# Editing an antibody Fv against the regulatory protein ArsR

The binder covered a patch of ArsR built around a loop between two helices, with a third helix at one edge and a strand at another. The patch offered exposed backbone, prolines to pack against, and several arginines. All structures and binding effects here were predicted by computation, and none was measured.

Target: MTIADPFDAIADPNRRYLLEELRRAPKTVNELAGGLPISRPAVSQHLKALLDCNLVSVSASGTRRIYTINKPGFDRLNLWLDQFWS

Starting Fv: VH: QVQLVQSGAEVKKPGASVKVSCKGSGYTFTSAGVHWVRQAPGQRLEWIGEIYPYNGSAYYNQKFKGRVTLTVDISASTAYMELSSLRSEDTAVYYCARLGHSDPGFRIIDVWGQGTLVTVSS VL: DVVMTQSPLSLPVTPGEPASISCRSSQSLVDDDGDNLLNWYLQKPGQSPQLLIYGASNRFSGVPDRFSGSGSGTDFTLKISRVEAEDVGVYYCMQELEFPLTFGQGTKVEIK

The two are predicted to dock like this:
């Protein structure tokens, strides 16, 4: 398993939508899939990609899996952007 | 009524490519994804991939990665599947199918095209 | 890949009698919200597949109520309470939990 590239992760519009929704509140796959016109396994695959690059985290709440933003995972993106403002 | 109409049967030689079309009608084409599934003689149904017309995003069965390309032409309400480097094992009926929206809010494969026979023989 | 196994593979029936088809998956089909992501399709002779049941137990619109689905996790059943001549064909289960989407081998239902 290789560490996923967060720049590749945010290039996809569906993954950006998922990040924006998770910024607003923690959500399940079903809650996130309700706002996209793609299949549930496609949403799950996107969430896996975000998880693999540490942009989101997942935890259990009973039988439900709850996704949340992982703010420290954005540090690589921020550091890259900061070099243009020196 | 919702309908998916596919292009006609094809006969191809090994090494060639085939492009099958799937025209949707009776619904807003950009509102639903299109799946591609094939059925070789005497074999089970096999998922090839899916594509979403609204933005062109495509998802592929890794078995076909590198040989299959899914595209859409929104103005023609048509999806396409192109399979390259054909082999005799690719002889099958190829179906397109719509990823519809049903109550209670599931997205499911609900409407299938009539199928397109692709025969690969020397 | 999730392996889907159907039994029986051939099911001769007498019209008016019940039929039962089993589908087993190599892993649980329960998603993060507790839904079972299993669908049943019928492919009548010479036709494309048509949806019967989604989410393991939800009957698709227009499907007669003699068709019912049940089960959860890894074991699922499609039942036809009273088989009619128009019910002949091959029945497939399909999982929608993860890519690649995978189908069972099919169960051929025919009149004996």
């Amino acid at each position: 398993m290789t560490i996923a590239d967060p720049f590749d992760a945010i290039a996809d519009p569906n993954r950006r939508y998922l990040l924006e929704e998770l910024r607003r509140a923690p959500k399940t796959v079903n809650e996130l899939a309700g706002g996209l016109p793609i299949s549930r396994p496609a949403v799950s695959q996107h969430l896996k990609a975000l998880l693999d690059c540490n942009l989101v985290s997942v935890s259990a709440s009973g039988t439900r899996r709850i996704y949340t933003i992982n703010k420290p995972g954005f540090d690589r993106l921020n550091l890259w952007l900061d070099q243009f403002w020196s | 009524q919702v309908q998916l109409v596919q292009s006609g049967a094809e006969v191809k030689k090994p090494g060639a490519s085939v492009k099958v079309s799937c025209k949707g009608s009776g619904y807003t084409f950009t509102s639903a994804g299109v799946h591609w599934v094939r059925q070789a003689p005497g074999q089970r149904l096999e998922w090839i991939g899916e594509i979403y017309p609204y933005n062109g995003s495509a998802y592929y069965n890794q078995k076909f990665k590198g040989r299959v390309t899914l595209t859409v032409d929104i103005s023609a309400s048509t999806a396409y599947m192109e399979l390259s480097s054909l082999r005799s094992e690719d002889t099958a009926v190829y179906y397109c199918a719509r990823l519809g929206h049903s109550d209670p809010g599931f997205r499911i494969i609900d409407v299938w095209g009539q199928g397109t026979l692709v025969t690969v023989s020397s | 890949d999730v392996v889907m196994t159907q039994s029986p593979l051939s099911l001769p029936v007498t019209p008016g009698e019940p039929a039962s088809i089993s589908c087993r998956s190599s892993q649980s089909l329960v998603d993060d919200d507790g839904d079972n992501l299993l669908n049943w399709y019928l492919q009548k002779p010479g036709q494309s597949p048509q949806l019967l049941i989604y989410g393991a137990s939800n009957r698709f619109s227009g499907v007669p109520d003699r068709f019912s689905g049940s089960g959860s996790g890894t074991d699922f059943t499609l039942k036809i309470s009273r088989v009619e001549a128009e019910d002949v064909g091959v029945y497939y289960c399909m999982q929608e939990l993860e890519f690649p989407l995978t189908f069972g081998q099919g169960t051929k239902v025919e009149i004996k």

Numbering runs sequentially along each chain. Binder residues are marked VH or VL, and unmarked numbered residues belong to ArsR.

## Mutant 1: VL Asp33Asn and VL Phe99Arg

VL Asp33 hydrogen-bonded to Asn30, and VL Phe99 rested against Pro41, Ala42 and Gln45. The thing to know about this pair is that it weakened the predicted interaction. No reliable pose emerged, though arginine plausibly suited the proline and alanine surface poorly.

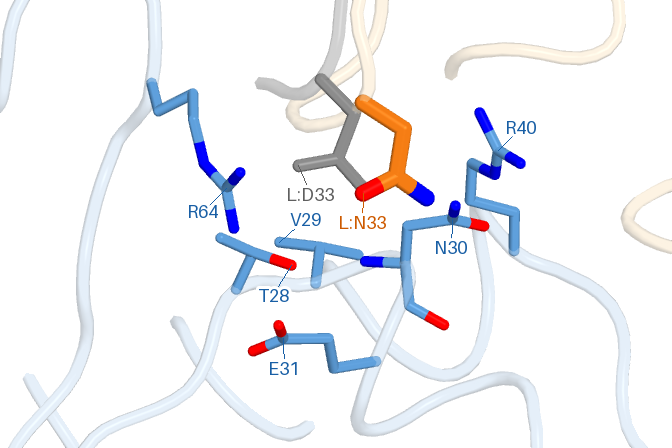
VL Asp33Asn on the earlier pose near Asn30 and Arg64, with the old side chain gray, the new one orange and target residues blue. Only one of the repeated predictions is pictured each time, with dashes for its possible hydrogen bonds; some don't hold up in repeat predictions, and the text doesn't count them.

## Mutant 2: VH Tyr52Met and VL Phe99Glu

VH Tyr52 lay against Pro37 and Ile38 and hydrogen-bonded to Ser39, while VL Phe99 covered the adjoining helix. Put simply, the mutant was predicted to stick less tightly. Its placement was uncertain, but losing both aromatic rings probably cost packing.

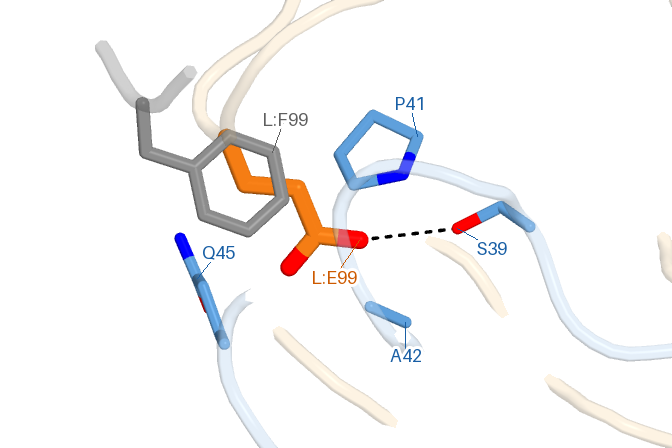
VL Phe99Glu beside Pro41, Ala42 and Gln45.

## Mutant 3: VH Arg107Gln and VL Val30Leu

VH Arg107, in CDR-H3, bonded to the Leu36 backbone and touched Pro37; VL Val30 had no steady contact. Predicted affinity turned out about unchanged. The glutamine bonded to the Ile38 and Arg40 backbones, apparently a fair trade, and the leucine stayed unengaged.

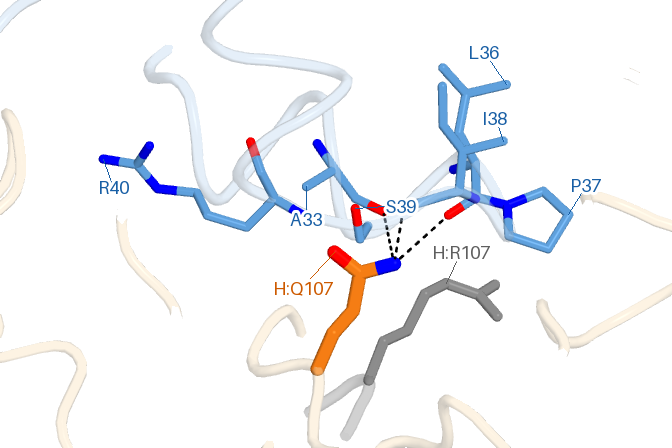
VH Arg107Gln beside Leu36, Ile38 and Arg40.

## Mutant 4: VH Arg107Leu and VL Glu96Val

VH Arg107 held the target loop, while VL Glu96 only grazed Pro41. The main finding was a weaker modelled interaction. There was no dependable pose to inspect. Leucine, unlike glutamine, has no side-chain hydrogen-bond donor, which may have mattered, as may the valine.

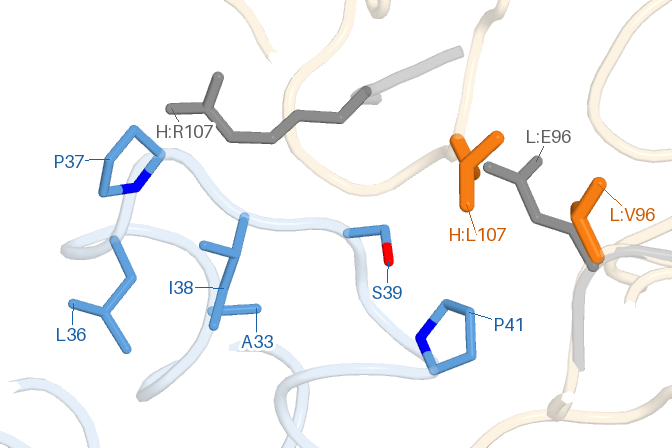
VH Arg107Leu and VL Glu96Val on the earlier pose, near Leu36, Pro37 and Pro41.

## Mutant 5: VH Gly33Ser and VH His101Arg

Neither VH Gly33 in CDR-H1 nor VH His101 in CDR-H3 touched ArsR steadily. In short, the mutant was predicted to stick far more tightly, and both edits were carried forward in the best design so far.

The serine made a backbone-to-backbone hydrogen bond with Pro37, and the arginine reached the Gly34 backbone. VH Glu50 and VH Arg107 also gained bonds to the backbones of Ser39 and Ala33, respectively. Serine may have steadied its own loop, while arginine suits the free carbonyls at a helix end. Neither edit was tested alone.

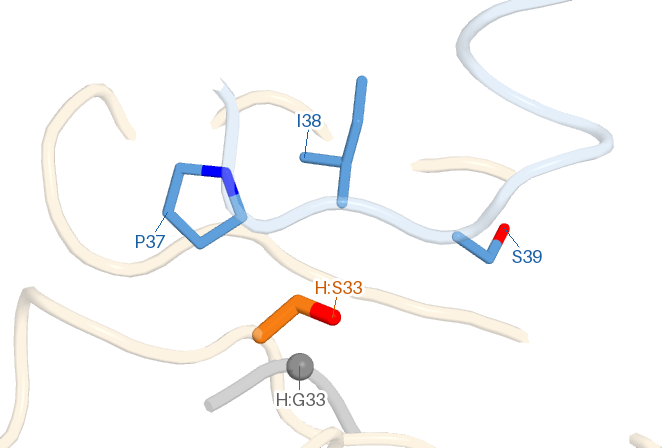
VH Gly33Ser beside Pro37, Ile38 and Ser39.

## Mutant 6: VH Ser33Lys and VL Asp35Glu

VH Ser33 bonded to Pro37, and VL Asp35 to Asn30. Computed affinity turned out far lower than for the best design so far. The complex could not be placed reliably; the long lysine may have crowded the target loop.

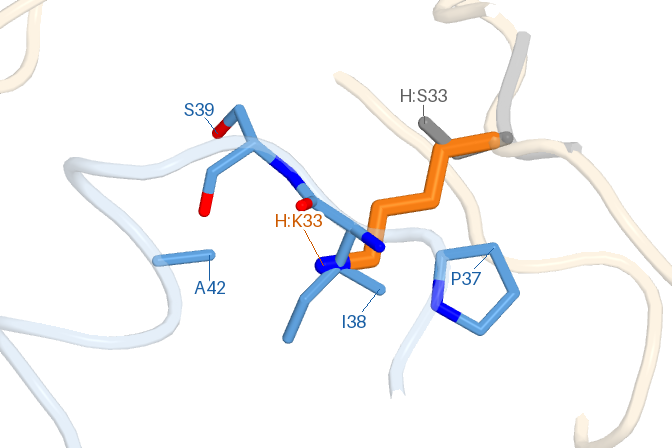
VH Ser33Lys on the earlier pose, near Pro37 and Ile38.

## Mutant 7: VH Arg107Gln and VL Asp33Glu

VH Arg107 now bonded to the Ala33, Gly34 and Leu36 backbones, while VL Asp33 held Asn30 and formed a salt bridge with Arg64. The point to note is that the edits left the predicted interaction about the same.

Glutamine kept the bonds to Ala33 and Leu36. Glutamate bonded to Thr28 but lost the salt bridge and sat near the like-charged Glu31, and VL Asp32 shed contacts. The contacts did not explain why these losses cost so little.

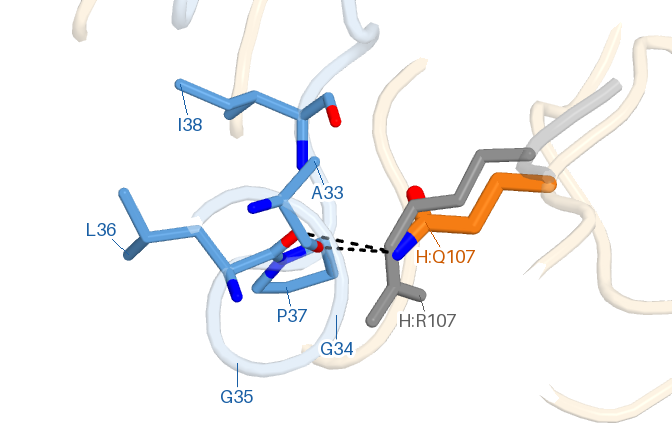
VH Arg107Gln beside Ala33, Gly34 and Leu36.

## Mutant 8: VH Glu50Arg and VL Asp31Thr

VH Glu50 hydrogen-bonded to the side chain and backbone of Ser39, and VL Asp31 formed a salt bridge with Arg40. Put simply, this binder was expected to stick far less tightly. No trustworthy pose resulted. Arginine cannot replace glutamate as an acceptor, and threonine has no charge to pair with Arg40, so either could have been responsible.

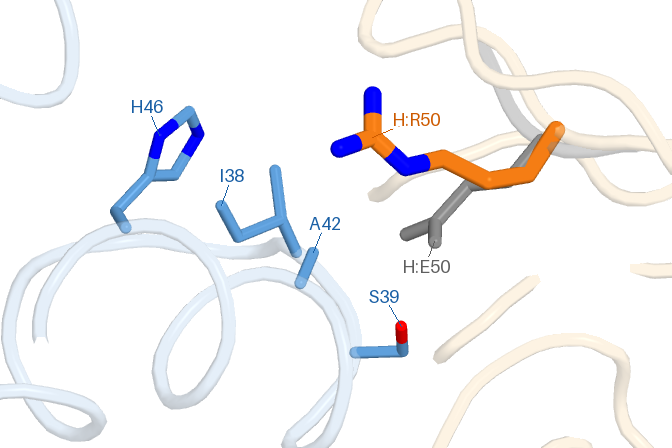
VH Glu50Arg on the earlier pose, near Ser39 and His46.

## Mutant 9: VH Ser33Tyr and VH Ser57Glu

VH Ser33 held the Pro37 backbone, and VH Ser57 in CDR-H2 bonded to Asn14. Predicted affinity came out far lower. The new contacts were unresolved, but both edits put larger groups where space was probably limited.

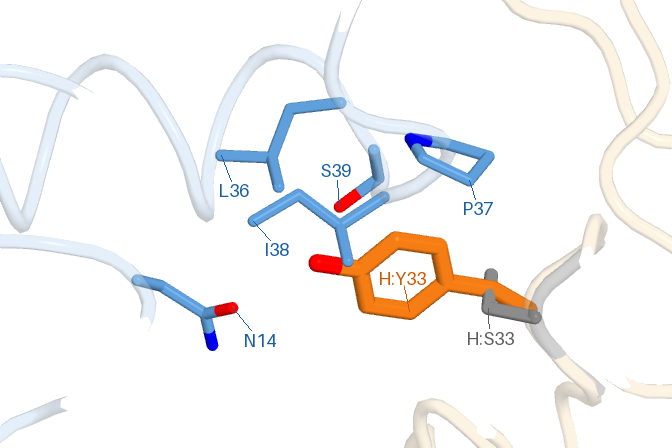
VH Ser33Tyr on the earlier pose, near Pro37 and Ile38.

## Mutant 10: VH Tyr52Val and VL Asp32Trp

VH Tyr52 covered Pro37 and Ile38. VL Asp32 touched Val29, hydrogen-bonded to Tyr67, and held Arg65 by both backbone and charge. The thing to know is that the pair weakened the computed interaction.

Valine reached only Ile38. Tryptophan lay against Val29 and Arg65 without the aspartate's polar bonds, suggesting that bulk was a poor substitute for them, although the lost Pro37 contact could also have counted.

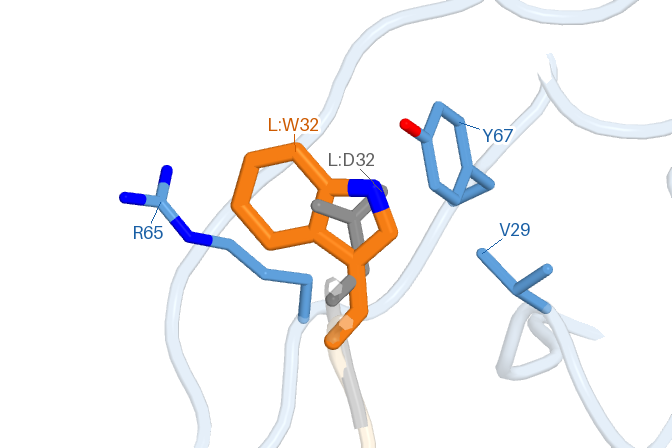
VL Asp32Trp beside Val29, Arg65 and Tyr67.

## Mutant 11: VH Ser33Arg and VL Leu37Tyr

VH Ser33 bonded to Pro37, and VL Leu37 leaned on Arg40. In plain terms, the mutant was modelled to stick far less tightly. Its pose was unsettled. Crowding at VH position 33 again seemed likely, and the tyrosine may have added to the penalty.

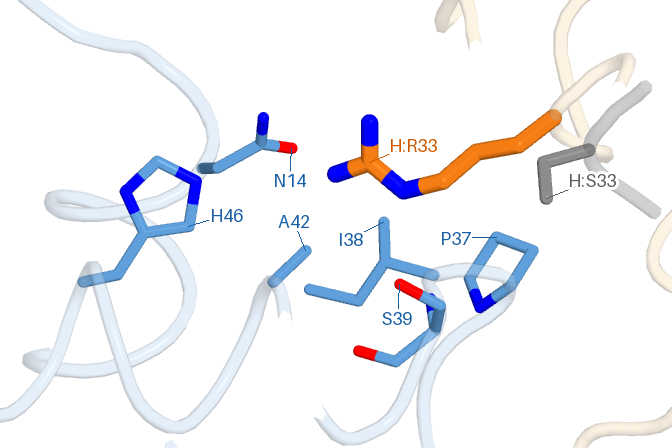
VH Ser33Arg beside Pro37, Ile38 and Ser39.

## Mutant 12: VH Arg101His and VL Phe99His

VH Arg101 bonded to the Gly34 backbone, and VL Phe99 covered Pro41 and Ala42. Modelled affinity turned out lower.

The restored VH His101 made no steady contact. VL His99 kept the packing and added bonds to Ser39 and Gln45, while VL Asp32 lost contacts. This fitted a useful role for VH Arg101 without isolating it.

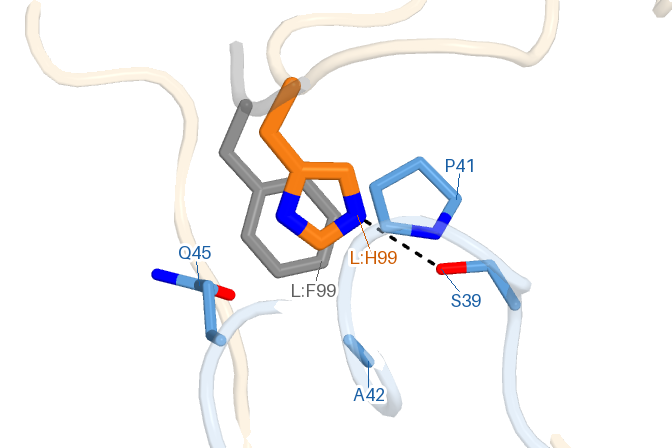
VL Phe99His beside Ser39, Pro41, Ala42 and Gln45.

## Mutant 13: VH Ser33Val and VL Asp33Tyr

VH Ser33 met Pro37, while VL Asp33 engaged Asn30 and Arg64. The key result was a greatly weakened predicted interaction. No clear binding geometry emerged. Even the branched valine may have been too wide, or the tyrosine may have fitted badly against Asn30.

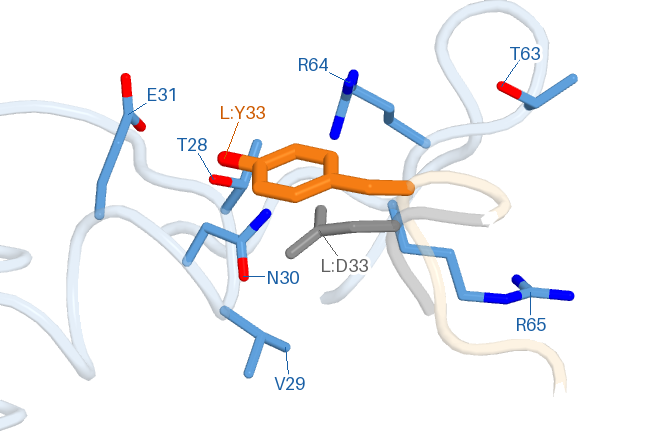
VL Asp33Tyr on the earlier pose, near Asn30 and Arg64.

## Mutant 14: VH Arg107Gln and VL Asp35Asn

VH Arg107 bonded to backbone around Gly34, and VL Asp35 to Asn30. Put simply, the binder was predicted to stick about as before. The asparagine only brushed Asn30, but the glutamine bonded to the Ala33, Leu36 and Ile38 backbones and VH Arg101 gained a bond to Leu36, which perhaps compensated.

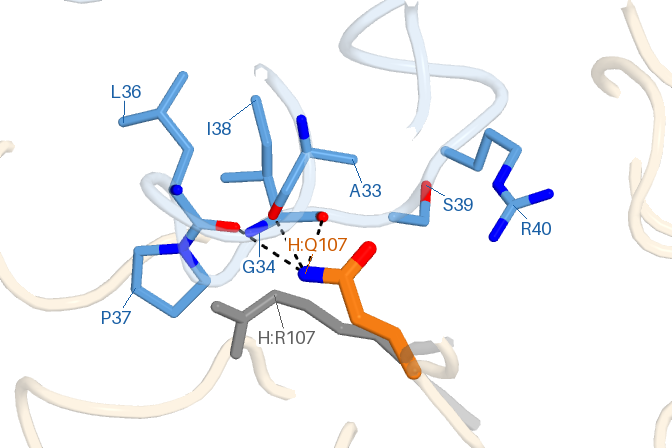
VH Arg107Gln beside Ala33, Leu36 and Ile38.

## Mutant 15: VL Asp33Ser and VL Phe99Leu

VL Asp33 in CDR-L1 held Asn30 and Arg64, and VL Phe99 in CDR-L3 covered Pro41 and Ala42. Predicted affinity turned out higher, and both edits joined the best design so far.

Serine gave up the salt bridge but bonded to the Val29 and Asn30 backbones, as small hydroxyl groups often do at the start of a helix. Leucine packed against Pro41, Ala42 and Gln45. Elsewhere, VL Asp35 gained a salt bridge with Arg40 and VH Tyr59 reached Ile38, while VH Arg107 released Leu36. The smaller side chains may together have let the Fv seat better.

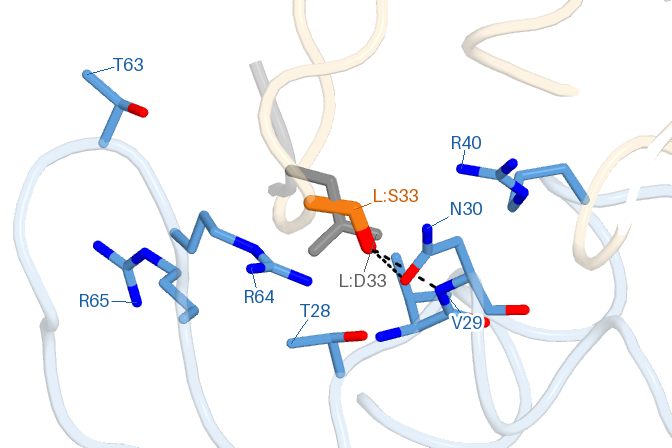
VL Asp33Ser beside Val29, Asn30 and Arg64.

## Mutant 16: VH Arg107Gln and VL Ser33Ala

VH Arg107 bonded to the Ala33 and Gly34 backbones, and VL Ser33 to those of Val29 and Asn30. The thing to know here is that the modelled interaction weakened.

Glutamine found the Leu36, Ile38 and Arg40 backbones, but alanine scarcely reached Asn30. VL Asp32 lost its contacts with Arg65, and VH Gly105 its bond to Arg40. Since earlier mutants had tolerated the glutamine, the missing hydroxyl was the likelier cause.

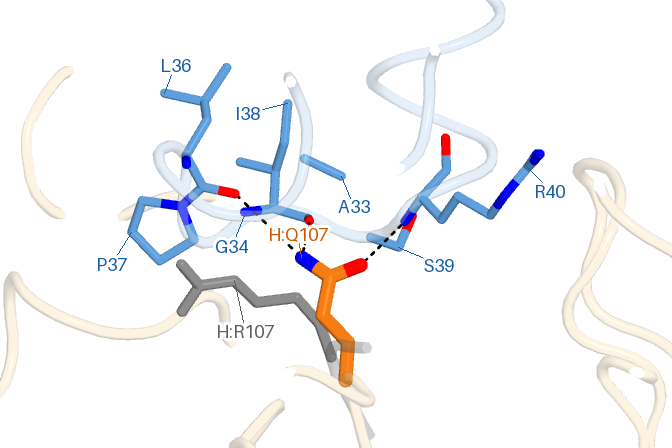
VH Arg107Gln beside Gly34, Leu36, Ile38 and Arg40.

## The resulting design

Mutant 15 was the best overall, with predicted binding far stronger than at the start and a confidently modelled interface. It carried VH Gly33Ser, VH His101Arg, VL Asp33Ser and VL Phe99Leu.

Final Fv: VH: QVQLVQSGAEVKKPGASVKVSCKGSGYTFTSASVHWVRQAPGQRLEWIGEIYPYNGSAYYNQKFKGRVTLTVDISASTAYMELSSLRSEDTAVYYCARLGRSDPGFRIIDVWGQGTLVTVSS VL: DVVMTQSPLSLPVTPGEPASISCRSSQSLVDDSGDNLLNWYLQKPGQSPQLLIYGASNRFSGVPDRFSGSGSGTDFTLKISRVEAEDVGVYYCMQELELPLTFGQGTKVEIK

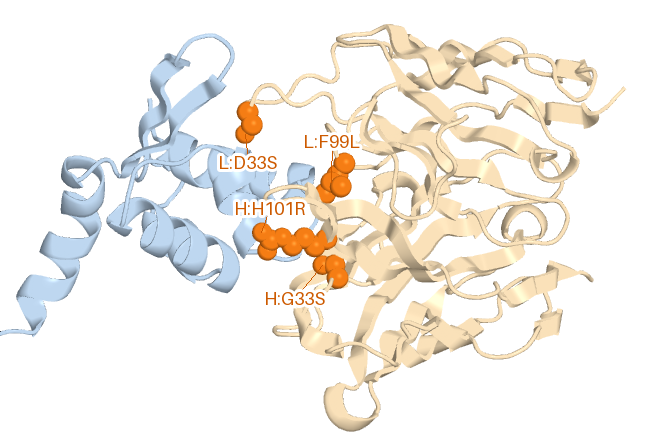
The final complex, with ArsR pale blue, the Fv pale orange and side chains that differ from the start as orange spheres.

## What ArsR wants from a binder

The predictions favored hydrogen bonds to the exposed backbone from Ala33 to Ser39, supplied by VH Ser33, VH Glu50, VH Arg101 and a long donor at VH position 107, where glutamine could usually stand in for arginine. Packing came from aromatic VH Tyr52 and VH Tyr59, and from nonpolar VL Leu99 on Pro41 and Ala42. In CDR-L1, they favored acidic VL Asp31 facing Arg40, VL Asp32 bonding to Arg65 and Tyr67, and a small hydroxyl at VL position 33.

Because edits came in pairs, these preferences remain inferences. The clearest thing to avoid was anything larger than serine at VH position 33, as every such mutant fared far worse. The predictions also disfavored mutants that put a charge at VL position 99, removed the ring at VH position 52, or replaced the acids facing Ser39 and Arg40.